Changing a minibinder against an HNH nuclease domain-containing protein

The target, from Cupriavidus taiwanensis: MSSQKFSAAQREAIYKAHNGKCVYTRQLLDLASFHIDHVVPEELADDQTALEEVKRKLNLDEKFDLFGYANLLLATPGANMQKGSRVFNPDDCRFYLGIAEAKKPDVLGHLRVIAS

The starting binder, 76 residues long: QELSREDARDYEDGFVRAAEENGGVSLSSILRALSRDEARAFIRRPVAEFADDDILTPARLRRLFRSFLRLVFRRR

Co-folded model of the target and the binder:
Amino acid sequence: MSSQKFSAAQREAIYKAHNGKCVYTRQLLDLASFHIDHVVPEELADDQTALEEVKRKLNLDEKFDLFGYANLLLATPGANMQKGSRVFNPDDCRFYLGIAEAKKPDVLGHLRVIAS
Amino acid sequence: QELSREDARDYEDGFVRAAEENGGVSLSSILRALSRDEARAFIRRPVAEFADDDILTPARLRRLFRSFLRLVFRRR
Repeated sequence: MSSQKFSAAQREAIYKAHNGKCVYTRQLLDLASFHIDHVVPEELADDQTALEEVKRKLNLDEKFDLFGYANLLLATPGANMQKGSRVFNPDDCRFYLGIAEAKKPDVLGHLRVIAS
Repeated sequence: QELSREDARDYEDGFVRAAEENGGVSLSSILRALSRDEARAFIRRPVAEFADDDILTPARLRRLFRSFLRLVFRRR
């Protein structure tokens, strides 16, 4: 169950930063129908022991923000549902987090344009 | 589907970050992430310089992907 809510501006900024493409299928997504995927599953917010173990395995900063833009990717609804709350192995997680982290400045840049 | 310029840059960013976190990534990990035809086109020239178990640093990865982008997309 996703508890994180995104404004229209946030959804647009994330979409544009990721070139509108599902990270898993590389399909171009409709702005009206894409999902936002958490690389480290959002559900770990409810399981602090599991979250800390994942942070340790991935060598993530203590300040890693489960809800931050560096943990977010675009996905088709089908790919997002298929992933569910699964945690990828460490190498795959680092790969996907690398993509998301690289996009974070672009997300913030688009937000500033939209907000202005 | 054919690999777009944006796809290649996303892959570059992902592998560079993984290499920064692990001290490198292997060529086999890159090849596993790409289809056989894309991998052959992607690293055709650099493959002659690397064995499958070679560990690629962030700097070498960026050079590899920039060479790939020039070869595949320079006419566009």

The site on the target comprised a helical stretch from Asp91 to Lys103, loop residues from Asn19 to Gln27, and a patch around Asn59. All structures and outcomes here were computed, and none was tested by experiment. Each candidate was built on the working design, the best so far, and compared with it.

The first candidate carried E21A, in the binder's first helix. Glu21 had no reliable contacts, because the starting binder could not be placed confidently. The change was predicted to be strongly affinity-enhancing and was kept. Ala21 only grazed the target's Asn59 and Arg94, so the gain may have come from removing an ill-suited glutamate more than from any new contact.

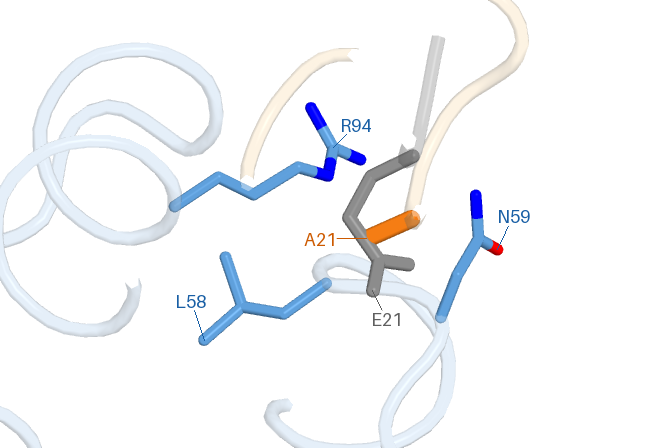
E21A near the target's Leu58, Asn59 and Arg94, with the old side chain gray, the new one orange and target residues blue. Throughout, dashed lines are the polar contacts of just the one model drawn; a bond that most other predictions lack is treated as absent in the text.

A33I changed a second-helix alanine that rested on the target's Phe95. It improved predicted binding and joined the working design. Ile33 met the same ring, probably covering it better with its larger nonpolar side chain. The binder's Gln1 and Leu3 also settled against the target's Arg26, displacing Asp7 and Asp10, and Gln1 reached the target's Gln27.

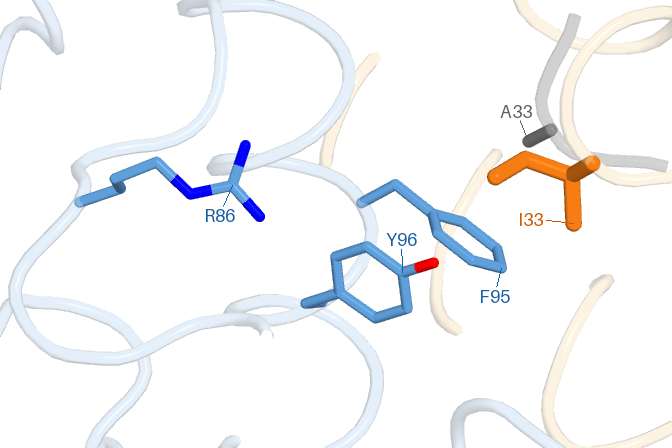
A33I with the target's Arg86, Phe95 and Tyr96.

Next came Y11I+E38K. In the first helix, Tyr11 had hydrogen-bonded to the target's Arg26 and packed against both it and Phe95; in the third, Glu38 had formed a salt bridge with Arg26. The resulting binder was predicted to grip less firmly and was set aside. Ile11 kept the packing but had no hydroxyl for the hydrogen bond, and Lys38 made no lasting contact. Losing either polar partner of the arginine could have been responsible.

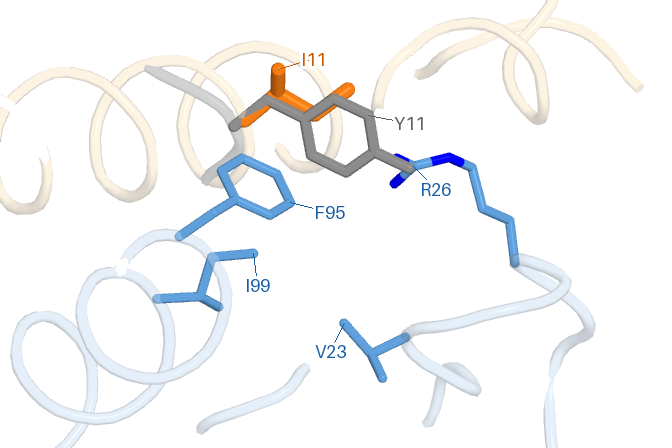
Y11I with the target's Val23, Arg26, Phe95 and Ile99.

G14M+A21V altered two first-helix positions. Gly14 had lain just within reach of the target's Arg94, Phe95, Gly98 and Ile99, and Ala21 by now packed on Arg94. For predicted binding, the pair was highly detrimental and was dropped. The binder shifted, putting Met14 against Arg26, Phe95 and Ile99, and Val21 against Gly98, Glu101 and Ala102. A glycine facing a helix may leave no room for methionine, though neither change was tried alone.

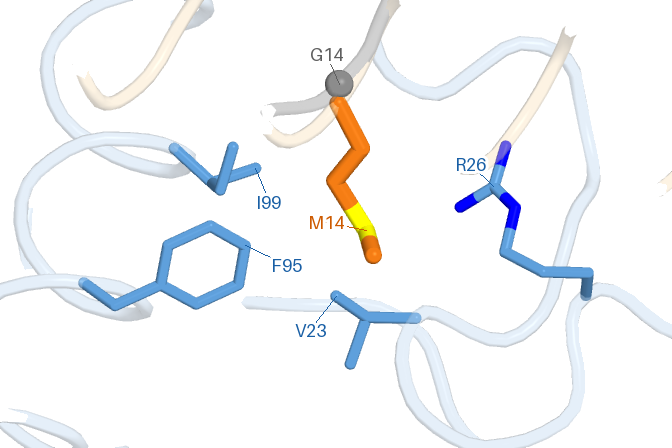
G14M with the target's Val23, Arg26, Phe95 and Ile99, the old binder superimposed on the new pose.

S4A changed a serine in the binder's N-terminal loop that hydrogen-bonded to the target's Lys21. Modelled binding worsened, so serine stayed. Ala4, lacking a hydroxyl, merely brushed the lysine, and Gln1 and Leu3 lost contacts with Arg26. The serine's bond probably helped hold the loop in place.

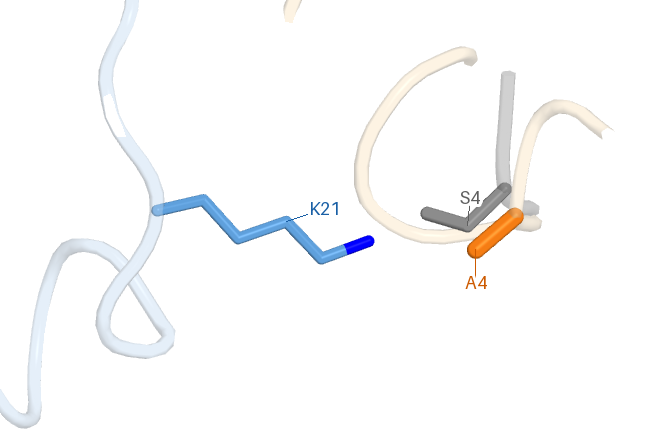
S4A beside the target's Lys21.

E38Y replaced the glutamate that paired with the target's Arg26. It was classed as affinity-reducing in the prediction and discarded. Tyr38 found no steady partner, and the binder's Asp7 and Asp10 took over from its N-terminal loop at Arg26. With no other change present, this suggested that the glutamate's salt bridge mattered.

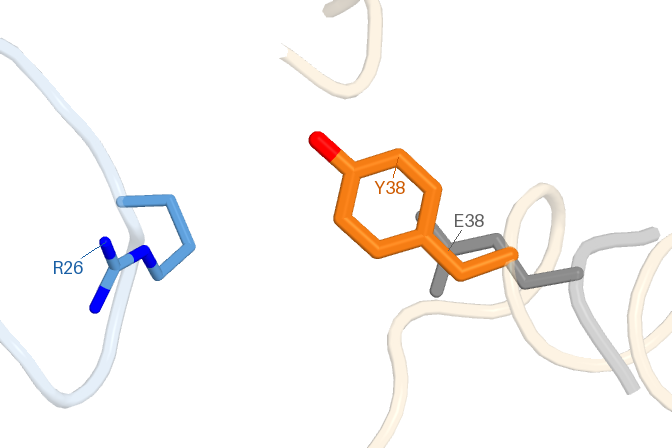
E38Y beside the target's Arg26.

E6D shortened a first-helix glutamate that lay against the target's Asn19. It hardly moved predicted binding, and the working design stood. Asp6 only skimmed Asn19, so that contact seemed to contribute little.

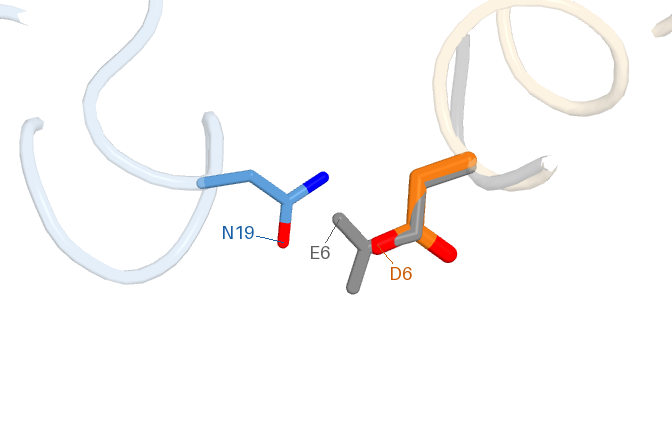
E6D beside the target's Asn19.

E2W changed a loop glutamate that had only faint contact with the target's Arg26. It yielded a binder expected to hold less firmly, and was left behind. Trp2 made no stable contact, while the binder's Gln1 stopped packing on Gln27 and Tyr11 on Arg26. The bulky ring may have unsettled its neighbours, but the contacts gave no direct explanation.

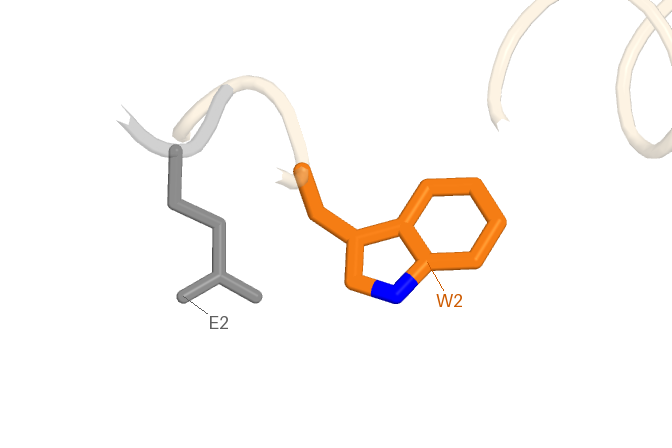
E2W, with the old binder superimposed on the new pose and no target residue near enough to draw.

E6S returned to the glutamate against the target's Asn19. For predicted binding it was about neutral, and it was not adopted. Ser6 lightly touched Asn19 and Lys21, suggesting that the negative charge was dispensable here.

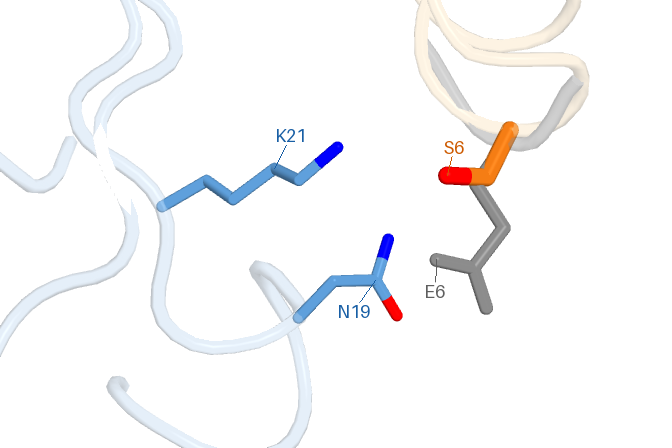
E6S with the target's Asn19 and Lys21.

L3Y changed the loop leucine that packed on the target's Arg26. Computed binding worsened, and leucine was retained. Tyr3 did not stay on the target, and the binder's Gln1 and Tyr11 both lost hydrogen bonds to Arg26. Leucine can lie along the nonpolar stem of an arginine, a fit that the larger ring apparently could not reproduce.

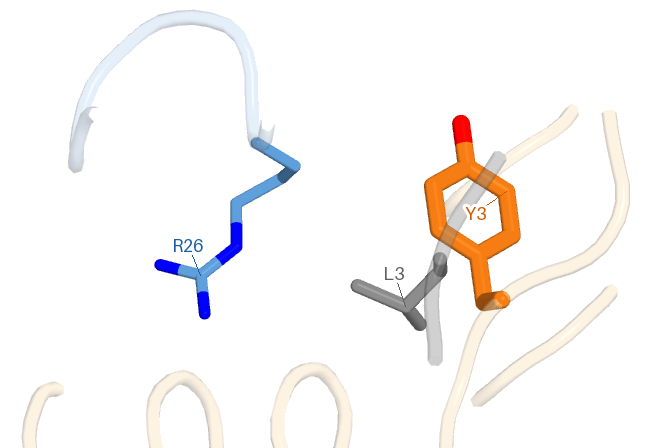
L3Y beside the target's Arg26.

L3V put a smaller side chain in place of that same leucine on Arg26. It was predicted to be affinity-reducing and was passed over. Val3 also lost touch with the target, and the same hydrogen bonds disappeared. Nonpolar character alone seemed insufficient without leucine's reach and shape.

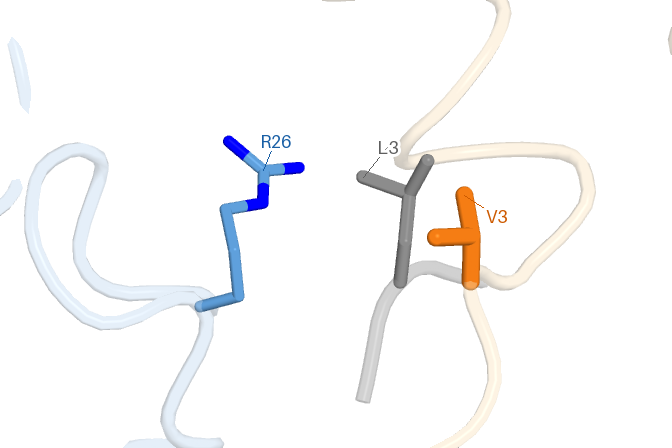
L3V beside the target's Arg26.

L3Y+S29D changed Leu3, on the target's Arg26, together with a second-helix serine that hydrogen-bonded to the target's Asp91. The pair impaired predicted binding and was not kept. Tyr3 again left the surface, and Asp29 brought a negative charge up against Asp91. Repulsion was plausible, but L3Y had been unfavorable alone, so the cost of S29D remained unknown.

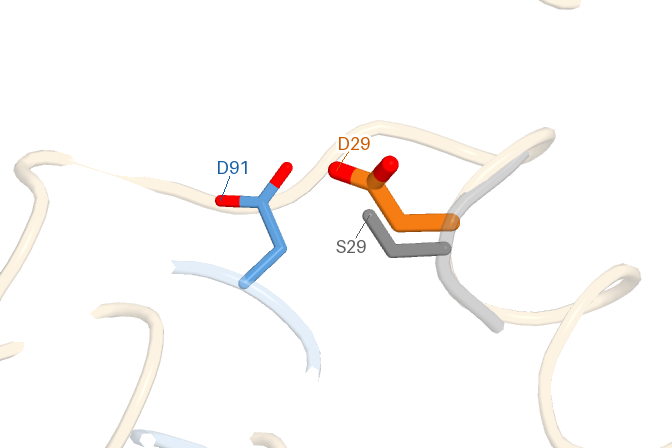
S29D beside the target's Asp91.

E6A trimmed the glutamate on the target's Asn19 to a methyl group. This binder was predicted to grip about as firmly, and the working design was unchanged. Ala6 scarcely reached Asn19, further evidence that little depended on this contact.

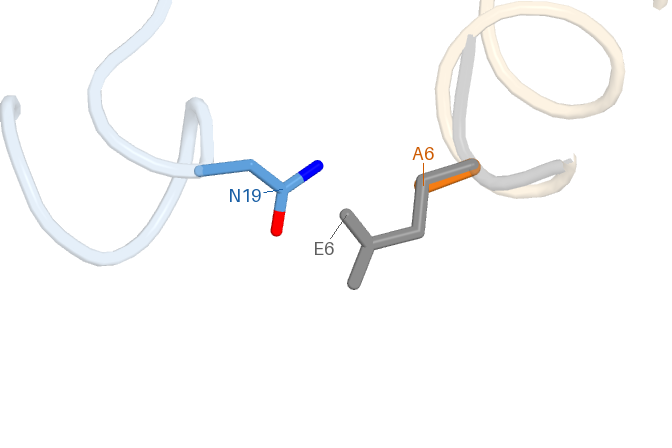
E6A beside the target's Asn19.

E6R+E38D changed both the glutamate on the target's Asn19 and the one paired with Arg26. For modelled binding, the combination was severely detrimental and was discarded. Arg6 packed on Asn19 and hydrogen-bonded to it, but Asp38, one carbon shorter than glutamate, lost the salt bridge, and Tyr11 stopped packing on Arg26. Earlier candidates made position 38 the likelier cause, although a positive charge at position 6 was never tried alone.

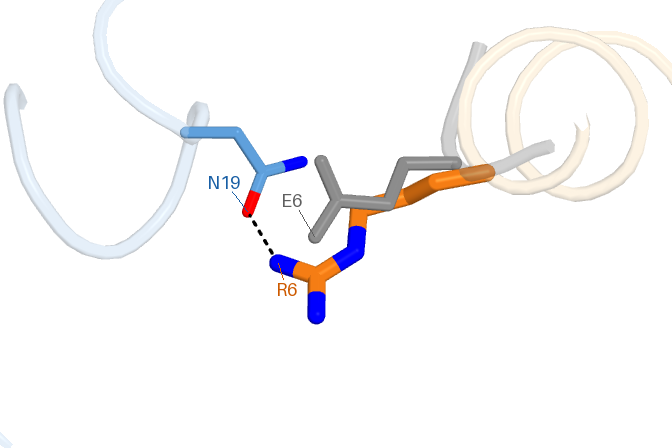
E6R beside the target's Asn19.

A21M+I55R changed the alanine on the target's Arg94 and a loop isoleucine with no steady target contact. Predicted binding improved, and both changes entered the working design. Met21 packed on Arg94 and added a backbone hydrogen bond with Asn59, while Arg55 remained off the target. The contacts pointed toward the flexible, uncharged methionine, but an indirect effect of Arg55 could not be excluded.

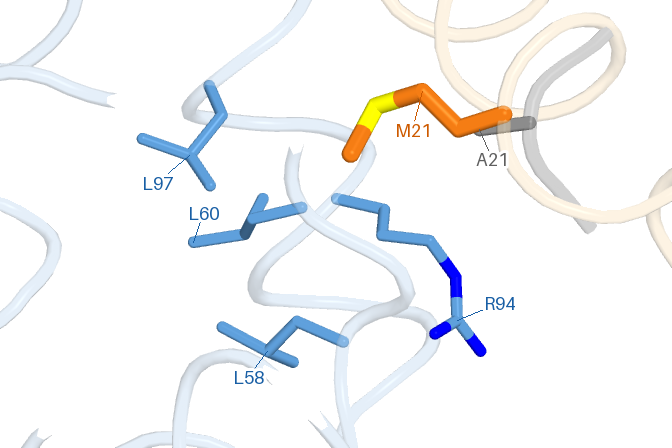
A21M with the target's Leu58, Leu60, Arg94 and Leu97.

R17M changed a first-helix arginine that packed on the target's Gly98, Glu101 and Ala102 and formed a salt bridge with Glu101. It was predicted to be strongly affinity-reducing, and arginine stayed. Met17 preserved the packing but lost the salt bridge, and the binder's Gln1 came away from Arg26 and Gln27. The charge therefore seemed to be what counted.

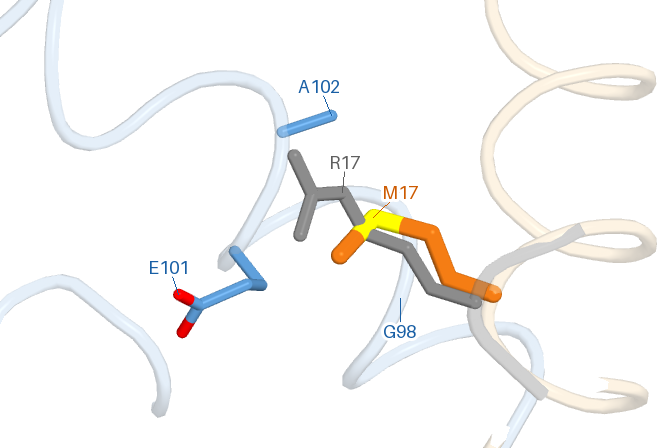
R17M with the target's Gly98, Glu101 and Ala102.

The best design overall carried E21M+A33I+I55R. It had a confidently modelled interface and was predicted to bind far better than the start.

Its sequence: QELSREDARDYEDGFVRAAEMNGGVSLSSILRILSRDEARAFIRRPVAEFADDDRLTPARLRRLFRSFLRLVFRRR

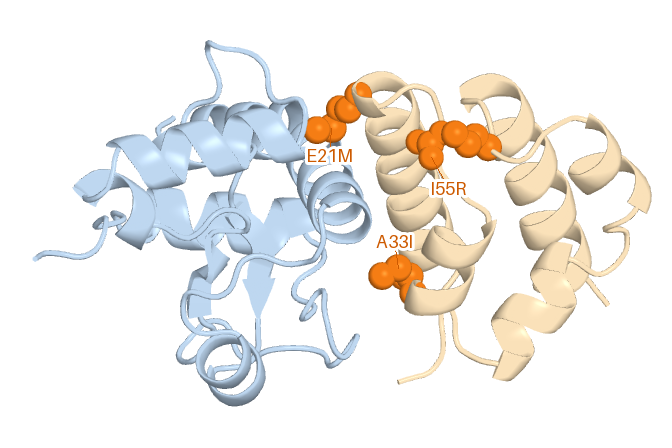
The final complex, with the target pale blue, the binder pale orange and side chains that differ from the start as orange spheres.

The predictions favor a binder that covers the target's Phe95 with nonpolar side chains, here Ile33, Tyr11 and Phe15, and surrounds the target's Arg26. That arginine was best served by a full-length glutamate at binder position 38 and leucine at 3, with Tyr11 hydrogen-bonding to it and Gln1 lying along the target's loop. They also favor arginine at 17 opposite Glu101, serine at 4 for Lys21, and an uncharged residue such as methionine or alanine at 21, near Arg94 and Asn59. The binder's Asp7, Asp10 and Arg32 formed further salt bridges with Lys21, Lys103 and Asp92, respectively, but were never varied.

Position 6 tolerated aspartate, serine and alanine. The predictions argue against glutamate at 21, tryptophan at 2, tyrosine or valine at 3, and giving up the salt bridges at 17 and 38. Bulk at 14 and an acid at 29 deserve caution, although both appeared only alongside another change.